# Reshaping a nanobody against a PSP1 C-terminal domain

A binder at this site faces a mixed surface. Leucine and isoleucine side chains sit on the target's strands, with arginine, lysine and acidic residues close by. The problem is to cover the nonpolar groups without stranding a charge or leaving a buried polar atom unpaired.

The target is a PSP1 C-terminal domain-containing protein from Thermotogota, possibly a single domain of it, and the binder is a 113-residue nanobody. All structures and binding outcomes here are computational predictions, presumably reasonable guesses but not measured results.

Target sequence: MELKARAVGVEIIPKGKIIYYSVPNGDEYERGDLVLVLGDFGLEVGKVLIPPREVVIDEVGYELKAVIRKLTDEDLEQYRKNVEDALKAFQICKQKIKEHGLPMKLLYAKYTFDRTRLIFFFSAEGRVDFRELVRDLAKIFKTRIELRQVGVRDEMKFFGGLGLCGLPTCCSTFLREFTSVTLKHAKKQQMMINPAKISGPCRRLLCCLTYEYDFYEKELEGIPDEGSTITYEGKRYKVVNVNVFLRTVTLFSEQEGEMIKLPFDYFRKGE

Starting nanobody: DVQLQASGGGSVQAGGSLRLSCVASQNLDNFVVLGWYRQVPGSQRERVALIYSRNTIYAGSVEGRFTISRDNAKNSIYLQMNNLKPEDSAVYYCRAESKNSYWGQGTQVTVSS

This is the structural model for those sequences.
């Protein structure tokens, strides 16, 4: 009834999505094995992350292609050479981008395994006319050149970086899929709305804002928002700070120059 | 679209030889992986031989007996099958792959003991 196939989960782009490839019955694959597969750009090297298991073909959502083989020692040498040469190609392309004055940021360079294509991944805020760049690169490398624009979050996967917390970014370490982060997350966590302070190295809102959102939401129930106005002892005050950890609200009256701190308990009386 | 026409099957005594042919409607250089698969009733198609770039790979059960080749001028993929055994009896399918995968219609090979 349901068609099933024996398949491995393969990572072709570091920290990218896992793609299933079929394998013959009886062949053994282990996590960490390097395999030759047919990917989006042609022959590609991938790393096995999910050892062989049965998958339901219809549930996979794409045509299930087969693993060509495990890399041999000769394949490993070719792969290492390809990676080394791609690093050199990256530097040359980066220089050519500068010479052409193109508003693009080069992220990564890669040869197909058989070197039939050389692919450069880049980010840019809009359309970039790179026809002259491609012409120059084709003269230098004598192979088919492909430029592929990627999004800013994918940029961080290739580039890496440190989060505002001082740790490596989540998208460069363990996140394989992105969760939308909104200004609501930043406001609820009492962060100042300054794009430079709440945006990560990828220039989008910090993904880490989602990790503690529930804590802040719960602790702030019944507490006035920063920037609001309240009445205390017959006087009007502006809420200038809410400190979730000290559990205090700081009030200020511009007319009287008075600063007052009240505990959360004042606002939660009877609870 | 891509069409693949397989031919060359037939009946042969054990120890005999057959040569399968597959003609593509496009230049073979448009594809990255070319190959032959086979299927017996009630089983999934199994890989017999592949060509990719300048390399070939064979199933262990046919290595040394089968040879895959291509002729770009004729847009054709071949499978030379020597020293055939009864367990080689199957429908043989050619396959050409790029971003998409295409199959021939199959050709029956029957090896009698």
């Amino acid at each position: 009834m349901e068609l099933k196939a024996r398949a491995v989960g393969v990572e072709i782009i570091p920290k990218g999505k896992i793609i299933y490839y079929s394998v013959p019955n009886g062949d053994e694959y282990e996590r960490g094995d390097l395999v030759l597969v047919l990917g989006d750009f042609g022959l590609e090297v991938g790393k096995v992350l999910i050892p062989p298991r049965e998958v339901v073909i219809d549930e996979v959502g794409y045509e299930l292609k087969a693993v060509i083989r495990k890399l041999t020692d000769e394949d490993l040498e070719q792969y290492r050479k390809n990676v080394e040469d791609a690093l050199k190609a990256f530097q040359i392309c980066k220089q050519k981008i500068k010479e052409h004055g193109l508003p693009m940021k080069l992220l990564y360079a890669k040869y197909t395994f058989d070197r039939t294509r050389l692919i450069f991944f880049f980010s840019a805020e809009g359309r970039v006319d790179f026809r002259e760049l491609v012409r120059d690169l084709a003269k230098i490398f004598k192979t088919r050149i492909e430029l592929r624009q990627v999004g800013v979050r994918d940029e961080m996967k290739f580039f890496g970086g440190l989060g505002l917390c001082g740790l490596p970014t989540c998208c460069s370490t363990f996140l394989r899929e992105f969760t939308s982060v909104t200004l609501k997350h930043a406001k609820k966590q009492q962060m100042m709305i300054n794009p430079a302070k709440i945006s990560g190295p990828c220039r989008r809102l910090l993904c880490c804002l989602t990790y503690e959102y529930d804590f802040y939401e719960k602790e702030l129930e019944g507490i006035p928002d920063e920037g609001s106005t309240i009445t205390y002892e017959g006087k009007r005050y502006k809420v200038v700070n809410v400190n979730v950890f000290l559990r205090t609200v700081t009030l200020f009256s511009e007319q009287e120059g008075e600063m007052i701190k009240l505990p959360f308990d004042y606002f939660r009386k009877g609870e | 679209d891509v069409q693949l026409q397989a031919s060359g099957g037939g009946s042969v005594q054990a120890g005999g030889s057959l040569r399968l042919s597959c003609v593509a409607s496009q230049n073979l250089d448009n594809f990255v992986v070319l190959g032959w698969y086979r299927q017996v009733p009630g089983s999934q198609r199994e890989r017999v031989a592949l060509i990719y770039s300048r390399n070939t790979i064979y199933a262990g059960s046919v290595e040394g007996r089968f040879t895959i080749s291509r002729d770009n001028a004729k847009n054709s993929i071949y499978l030379q099958m020597n020293n055939l055994k009864p367990e080689d009896s199957a429908v043989y399918y050619c396959r050409a792959e790029s971003k998409n995968s295409y199959w021939g219609q199959g050709t029956q090979v029957t090896v009698s003991s």

Numbering runs sequentially along each chain, without an antibody numbering scheme. Every replacement is made in the nanobody, on the best design so far.

## Lys99→Ile

Lys99, in CDR3, forms a hydrogen bond through its backbone with the target's Lys65. The modeled complex suggests that replacing it with isoleucine greatly loosens binding, so lysine stays.

The variant has no reliable placement on the target. A backbone bond could in principle survive a side-chain swap, but a β-branched residue may change the loop's preferred shape.

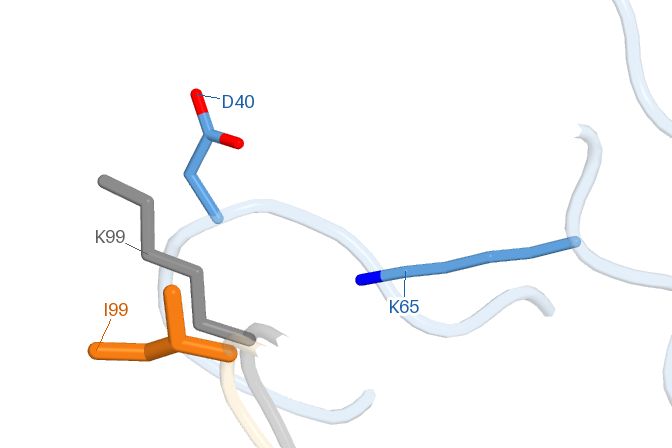
Lys99→Ile near the target's Asp40 and Lys65, with the old side chain gray, the new one orange and target residues blue. The close-ups each come from a single predicted structure, whose polar contacts are dashed; only those that persist from model to model count as bonds in the text.

## Tyr52→Asp

Tyr52, in CDR2, rests against the target's Leu36, Leu43, Ile68 and Arg69, and also hydrogen-bonds to that arginine. With aspartate here, the binder ends up binding far worse in the prediction, and the replacement is dropped.

No dependable complex emerges. Aspartate might pair with an arginine, but it probably cannot make up for removing a broad ring and putting a charge among nonpolar side chains.

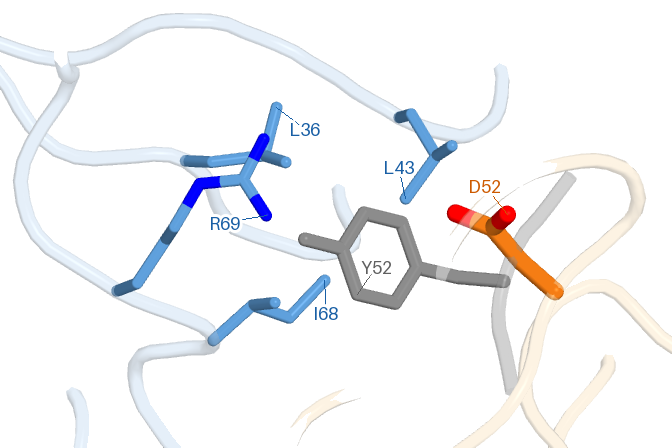
Tyr52→Asp laid onto the earlier design's pose, with the target's Leu36, Leu43, Ile68 and Arg69.

## Tyr52→Phe

Phenylalanine removes only the hydroxyl from the tyrosine that touches the target's Leu36, Leu43, Ile68 and Arg69. The model predicts improved binding, and Phe52 is carried forward.

The ring still covers Leu36, Leu43 and Ile68, though the hydrogen bond to Arg69 is gone. The binder's Ile57 gains contact with target Ile68, while its Val33 leaves target Leu38 and its Ser53 loses a hydrogen bond to target Asp114. Nonpolar coverage seems to matter more here than the hydroxyl, which may be costly to strip of water.

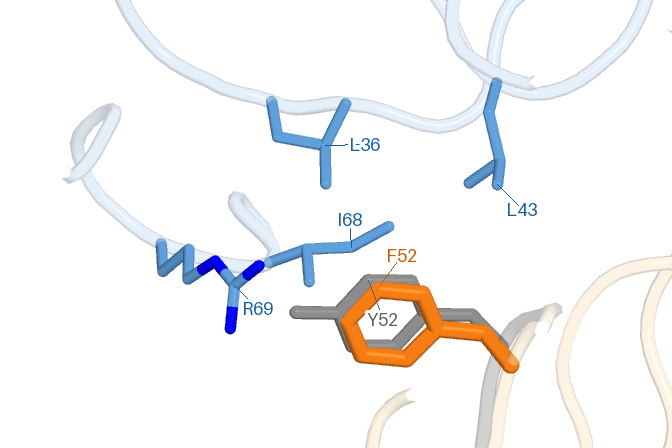
Tyr52→Phe with the target's Leu36, Leu43, Ile68 and Arg69.

## Glu97→Leu

Glu97, in CDR3, lies against the target's Leu38. Modeling suggests that the variant with leucine here binds much more weakly than the best design so far, so glutamate is retained.

The model cannot settle on a binding arrangement. Pairing two leucines looks sensible, and the known contact does not explain the loss. Glutamate's carboxylate may help organize the loop or favor the target's nearby Lys65.

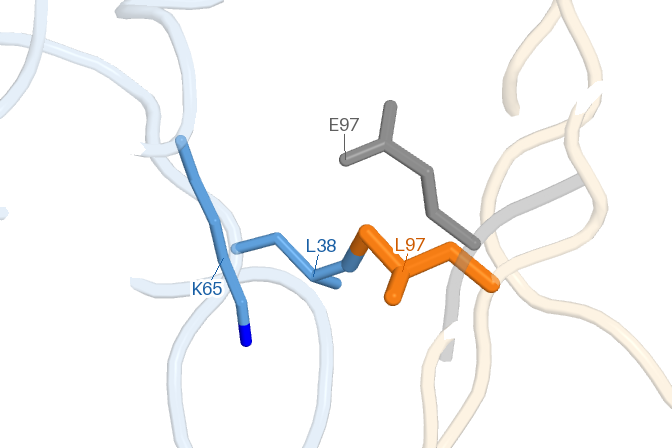
Glu97→Leu with the target's Leu38 and Lys65.

## Ser101→Arg

Ser101, in CDR3, hydrogen-bonds to the target's Glu63. As for arginine at this position, the binder is predicted to bind far worse, and serine stays.

Its position on the target becomes uncertain. Arginine complements glutamate in charge, but it may be too long for a space that suits serine, and the target's Lys65 could repel it.

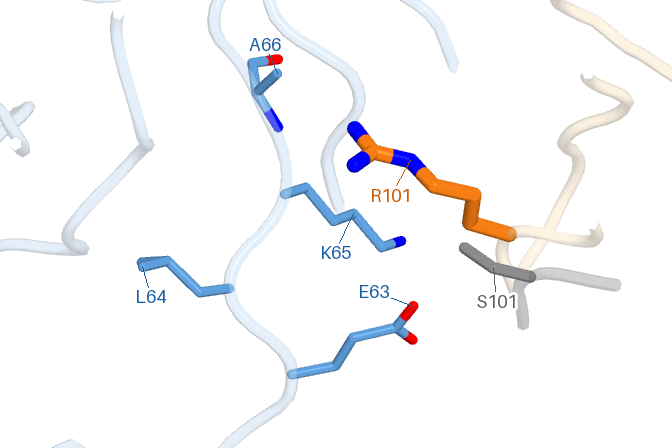
Ser101→Arg with the target's Glu63, Leu64, Lys65 and Ala66.

## Ile57→Asp

Ile57, in CDR2, touches the target's Ile68 and Arg69. The computed result for aspartate is sharply impaired binding, and it is not kept.

Asp57 forms a salt bridge with Arg69 but loses touch with Ile68. The binder's Gln44, Leu50 and Phe52 gain contacts, yet its Arg47 loses a hydrogen bond to the backbone of target Val67, and its Ser98 and Lys99 lose their backbone bonds to target Lys65. The salt bridge probably does not repay the cost of bringing a carboxylate this close to Ile68.

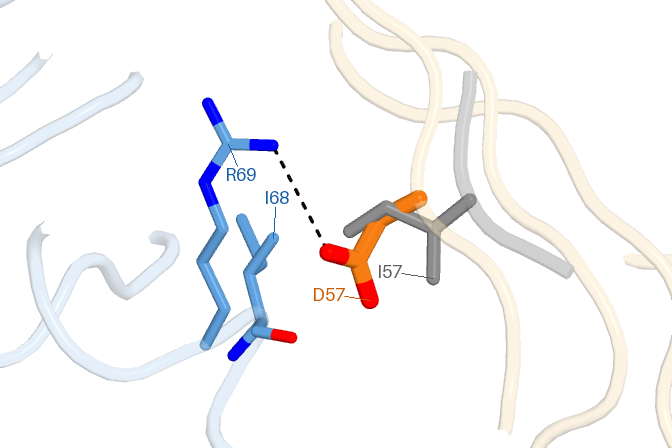
Ile57→Asp with the target's Ile68 and Arg69.

## Glu97→Trp

Tryptophan puts a large ring where glutamate meets the target's Leu38. The modeled complex suggests much looser binding than for the best design so far, and Glu97 remains.

No trustworthy docked structure results. Crowding is possible, but since leucine also fares badly, the shared loss of glutamate's polar end is a simpler explanation.

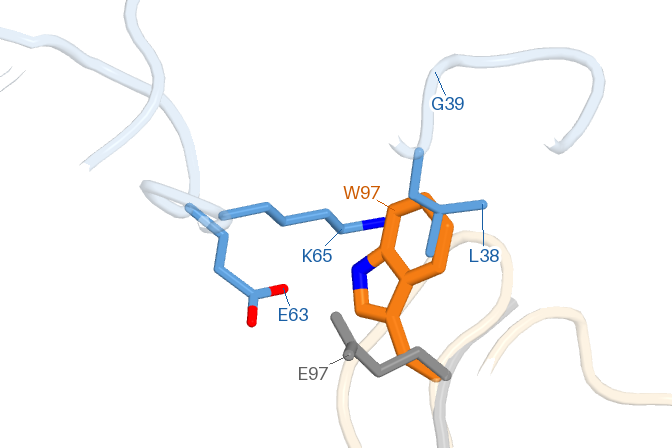
Glu97→Trp laid onto the earlier design's pose, with the target's Leu38, Gly39, Glu63 and Lys65.

## Ile57→Ser

Serine puts a small hydroxyl-bearing side chain where isoleucine touches the target's Ile68 and Arg69. The binder ends up with better predicted binding, and Ser57 joins Phe52 in the best design so far.

Ser57 keeps both neighbors and adds a hydrogen bond to the backbone of Ile68. The binder's Val33, Tyr37 and Gln44 gain contacts with target Leu38, Ala66 and Ala5, respectively. A small, neutral residue plausibly lets the chains approach closely enough to pair with the strand's backbone. The bonds from binder Ser98 and Lys99 to target Lys65 disappear here too, so their loss alone is unlikely to explain the aspartate result.

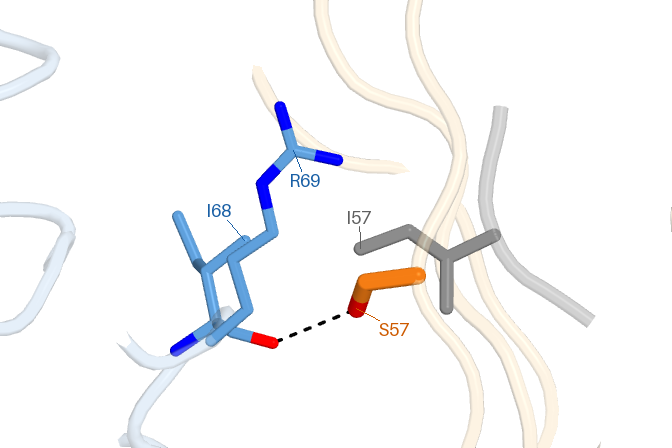
Ile57→Ser with the target's Ile68 and Arg69.

## Phe52→Arg

Phe52 now lies against the target's Leu36, Ile68 and Arg69. For arginine, the model gives severely impaired binding, so phenylalanine stays.

The variant finds no convincing position. It likely pays for putting a charge on a nonpolar patch, and for bringing it near the positive Arg69. Charges of both signs fare poorly at position 52.

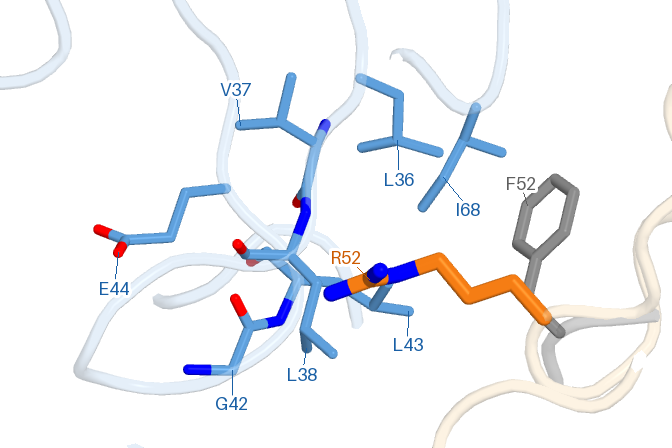
Phe52→Arg laid onto the earlier design's pose, with the target's Leu36, Val37, Leu38, Gly42, Leu43, Glu44 and Ile68.

## Leu50→His, Ala59→Ser and Arg95→His

In CDR2, Leu50 touches the target's Ile68 and Ala59 touches its Pro24. In CDR3, Arg95 forms a salt bridge with target Glu63. Modeling suggests that histidine, serine and histidine at these positions greatly loosen binding, and none is kept.

The complex is too uncertain to yield contacts. Two nonpolar residues become more polar and a charge pair is probably lost, but their separate effects cannot be told apart.

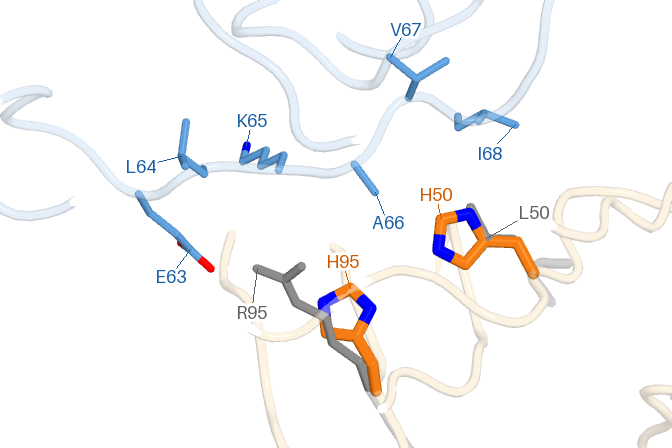
Leu50→His and Arg95→His with the target's stretch from Glu63 to Ile68.

## Ser57→Tyr

Ser57 bonds to the backbone of the target's Ile68 and touches Arg69. With tyrosine instead, the binder is expected to bind far worse, and serine is retained.

The model offers no credible placement. Tyrosine also has a hydroxyl, but carries it beyond a bulky ring that presumably prevents the same close approach.

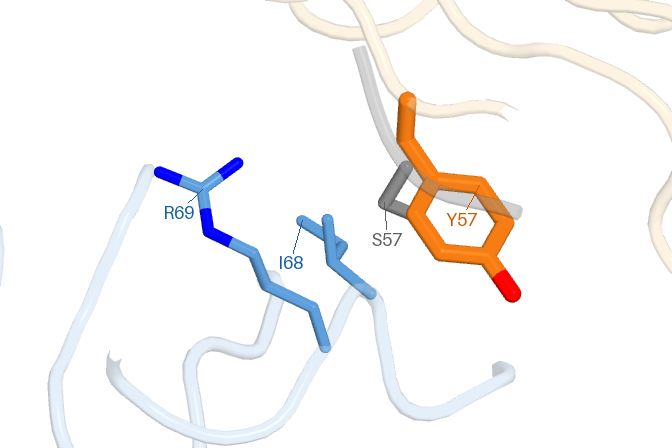
Ser57→Tyr with the target's Ile68 and Arg69.

## Arg95→Asp

Aspartate reverses the charge of the residue that pairs with the target's Glu63. The model predicts impaired binding, and Arg95 stays in the best design so far.

Asp95 makes no lasting contact with the target. The loss could reflect the missing salt bridge, repulsion from Glu63, or both.

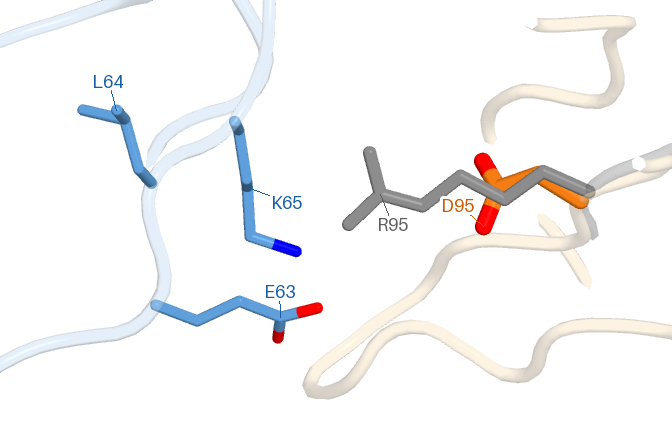
Arg95→Asp with the target's Glu63, Leu64 and Lys65.

## Ser57→Glu

Glutamate places a long acidic side chain where serine meets the target's Ile68 backbone and Arg69. The modeled complex suggests that this loosens binding, so it is set aside.

Glu57 forms a salt bridge with Arg69 but gives up both the bond and the packing with Ile68. The binder's Tyr37 also leaves target Ala66, and its Glu46 and Arg47 leave target Pro24. As with aspartate, reaching the arginine appears to be a poor trade for staying close to Ile68.

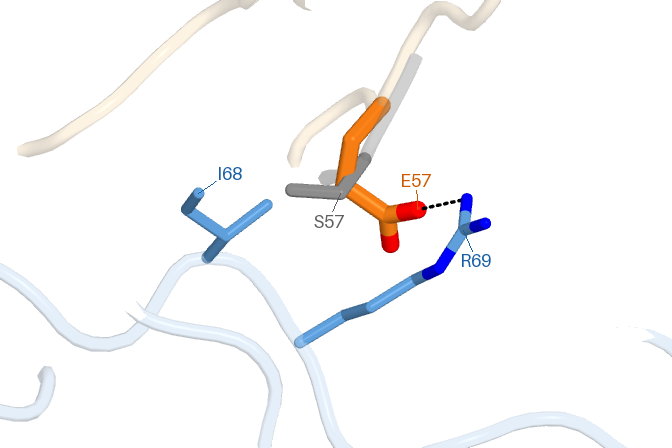
Ser57→Glu with the target's Ile68 and Arg69.

## Arg95→Gln, Glu97→Pro and Ser101→Arg

In CDR3, Arg95 pairs with the target's Glu63, Glu97 touches its Leu38, and Ser101 now only grazes Glu63. With glutamine, proline and arginine in their places, the binder ends up with far worse predicted binding, and the set is dropped.

No well-defined complex forms in the model. Ser101→Arg already fares badly alone, and proline may distort the loop, so this says little about Gln95.

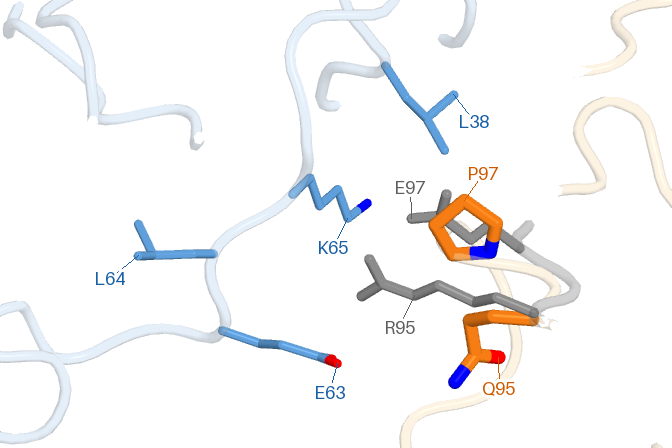
Arg95→Gln and Glu97→Pro laid onto the earlier design's pose, with the target's Leu38, Glu63, Leu64 and Lys65.

## Asn55→Gly, Arg95→Ser and Ser98→Asn

Asn55, in CDR2, brushes the target's Arg69. In CDR3, Arg95 holds its salt bridge to target Glu63, while Ser98 lightly touches target Leu38 and Lys65. The computed result for glycine, serine and asparagine together is improved binding, and all three are carried forward.

The new residues do little directly: Gly55 grazes Arg69, Asn98 grazes Leu38, and Ser95 has no persistent partner. Elsewhere, binder Glu46 gains a hydrogen bond to the backbone of target Asn25. Binder Arg54 now bonds through its backbone to target Arg69 and rests on target Phe113.

Glycine may let CDR2 turn more comfortably, but no single replacement can be credited. The salt bridge at position 95 is dispensable in this combination, which suggests that aspartate's negative charge contributes to its poor result there.

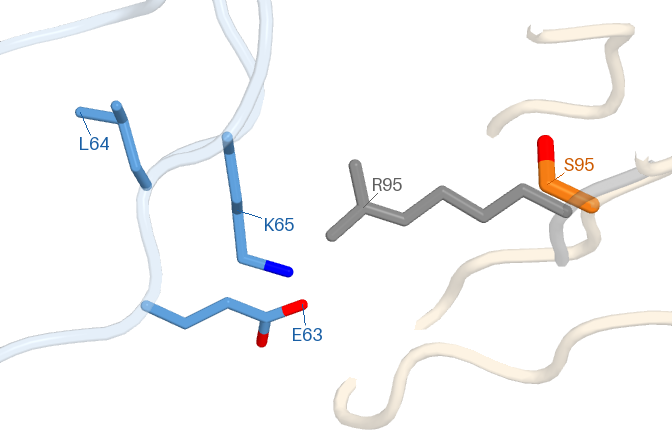
Arg95→Ser with the target's Glu63, Leu64 and Lys65.

## Phe52→Tyr, Gly55→Asn and Ser57→Val

In CDR2, Phe52 covers the target's Leu36, Leu43, Ile68 and Arg69, Gly55 skims Arg69, and Ser57 bonds to the Ile68 backbone. Modeling suggests that tyrosine, asparagine and valine here loosen binding relative to the best design so far, and they are not adopted.

Tyr52 regains its hydrogen bond to Arg69, Asn55 has no steady partner, and Val57 touches Arg69 but not Ile68. The binder's Gln44, Lys99 and Trp103 gain hydrogen bonds, while its Glu46 loses target Pro24 and Asn25, and its Arg47 also leaves Pro24. The result fits the earlier preferences for Phe52 and Ser57, though it isolates neither.

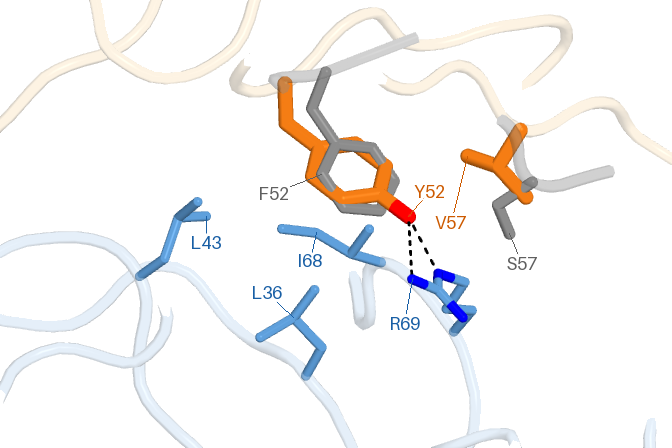
Phe52→Tyr and Ser57→Val with the target's Leu36, Leu43, Ile68 and Arg69.

## The resulting nanobody

The best design overall carries Tyr52→Phe, Asn55→Gly, Ile57→Ser, Arg95→Ser and Ser98→Asn. It is predicted to bind far better than the starting nanobody, with a confidently modeled interface.

Final sequence: DVQLQASGGGSVQAGGSLRLSCVASQNLDNFVVLGWYRQVPGSQRERVALIFSRGTSYAGSVEGRFTISRDNAKNSIYLQMNNLKPEDSAVYYCSAENKNSYWGQGTQVTVSS

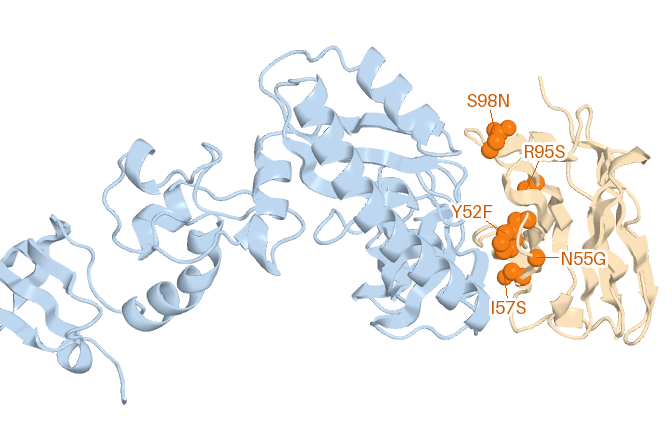
The whole final complex, with the target pale blue, the binder pale orange and side chains that differ from the start as orange spheres.

## What this target wants from a binder

The predictions favor nonpolar cover for the target's Leu36, Leu38, Leu43 and Ile68. An uncharged aromatic at binder position 52, preferably phenylalanine, supplies much of it, supported by the binder's Val32, Val33 and Leu50.

They also favor close hydrogen bonding along the target's Ile68 and Arg69. A small, neutral hydroxyl at binder position 57 reaches the Ile68 backbone, as does binder Arg47, while the backbones of binder Arg54 and Thr56 bond to Arg69. The framework extends the interface, with binder Glu46 and Arg47 resting on target Pro24 and Arg47 forming a salt bridge with target Asp27.

In CDR3, the predictions favor keeping Glu97 against target Leu38 and a small Ser101 bonded to target Glu63 and Lys65. Lysine is preferred to isoleucine at binder position 99, despite ending up near the like charge of target Arg117. Position 95 can do without its salt bridge, at least as serine alongside Gly55 and Asn98.

The modeled results argue against a charge at binder position 52, an acid or a bulky ring at 57, aspartate at 95, large hydrophobic residues at 97 and arginine at 101. On this surface, a possible salt bridge is a poor reason to give up a close fit.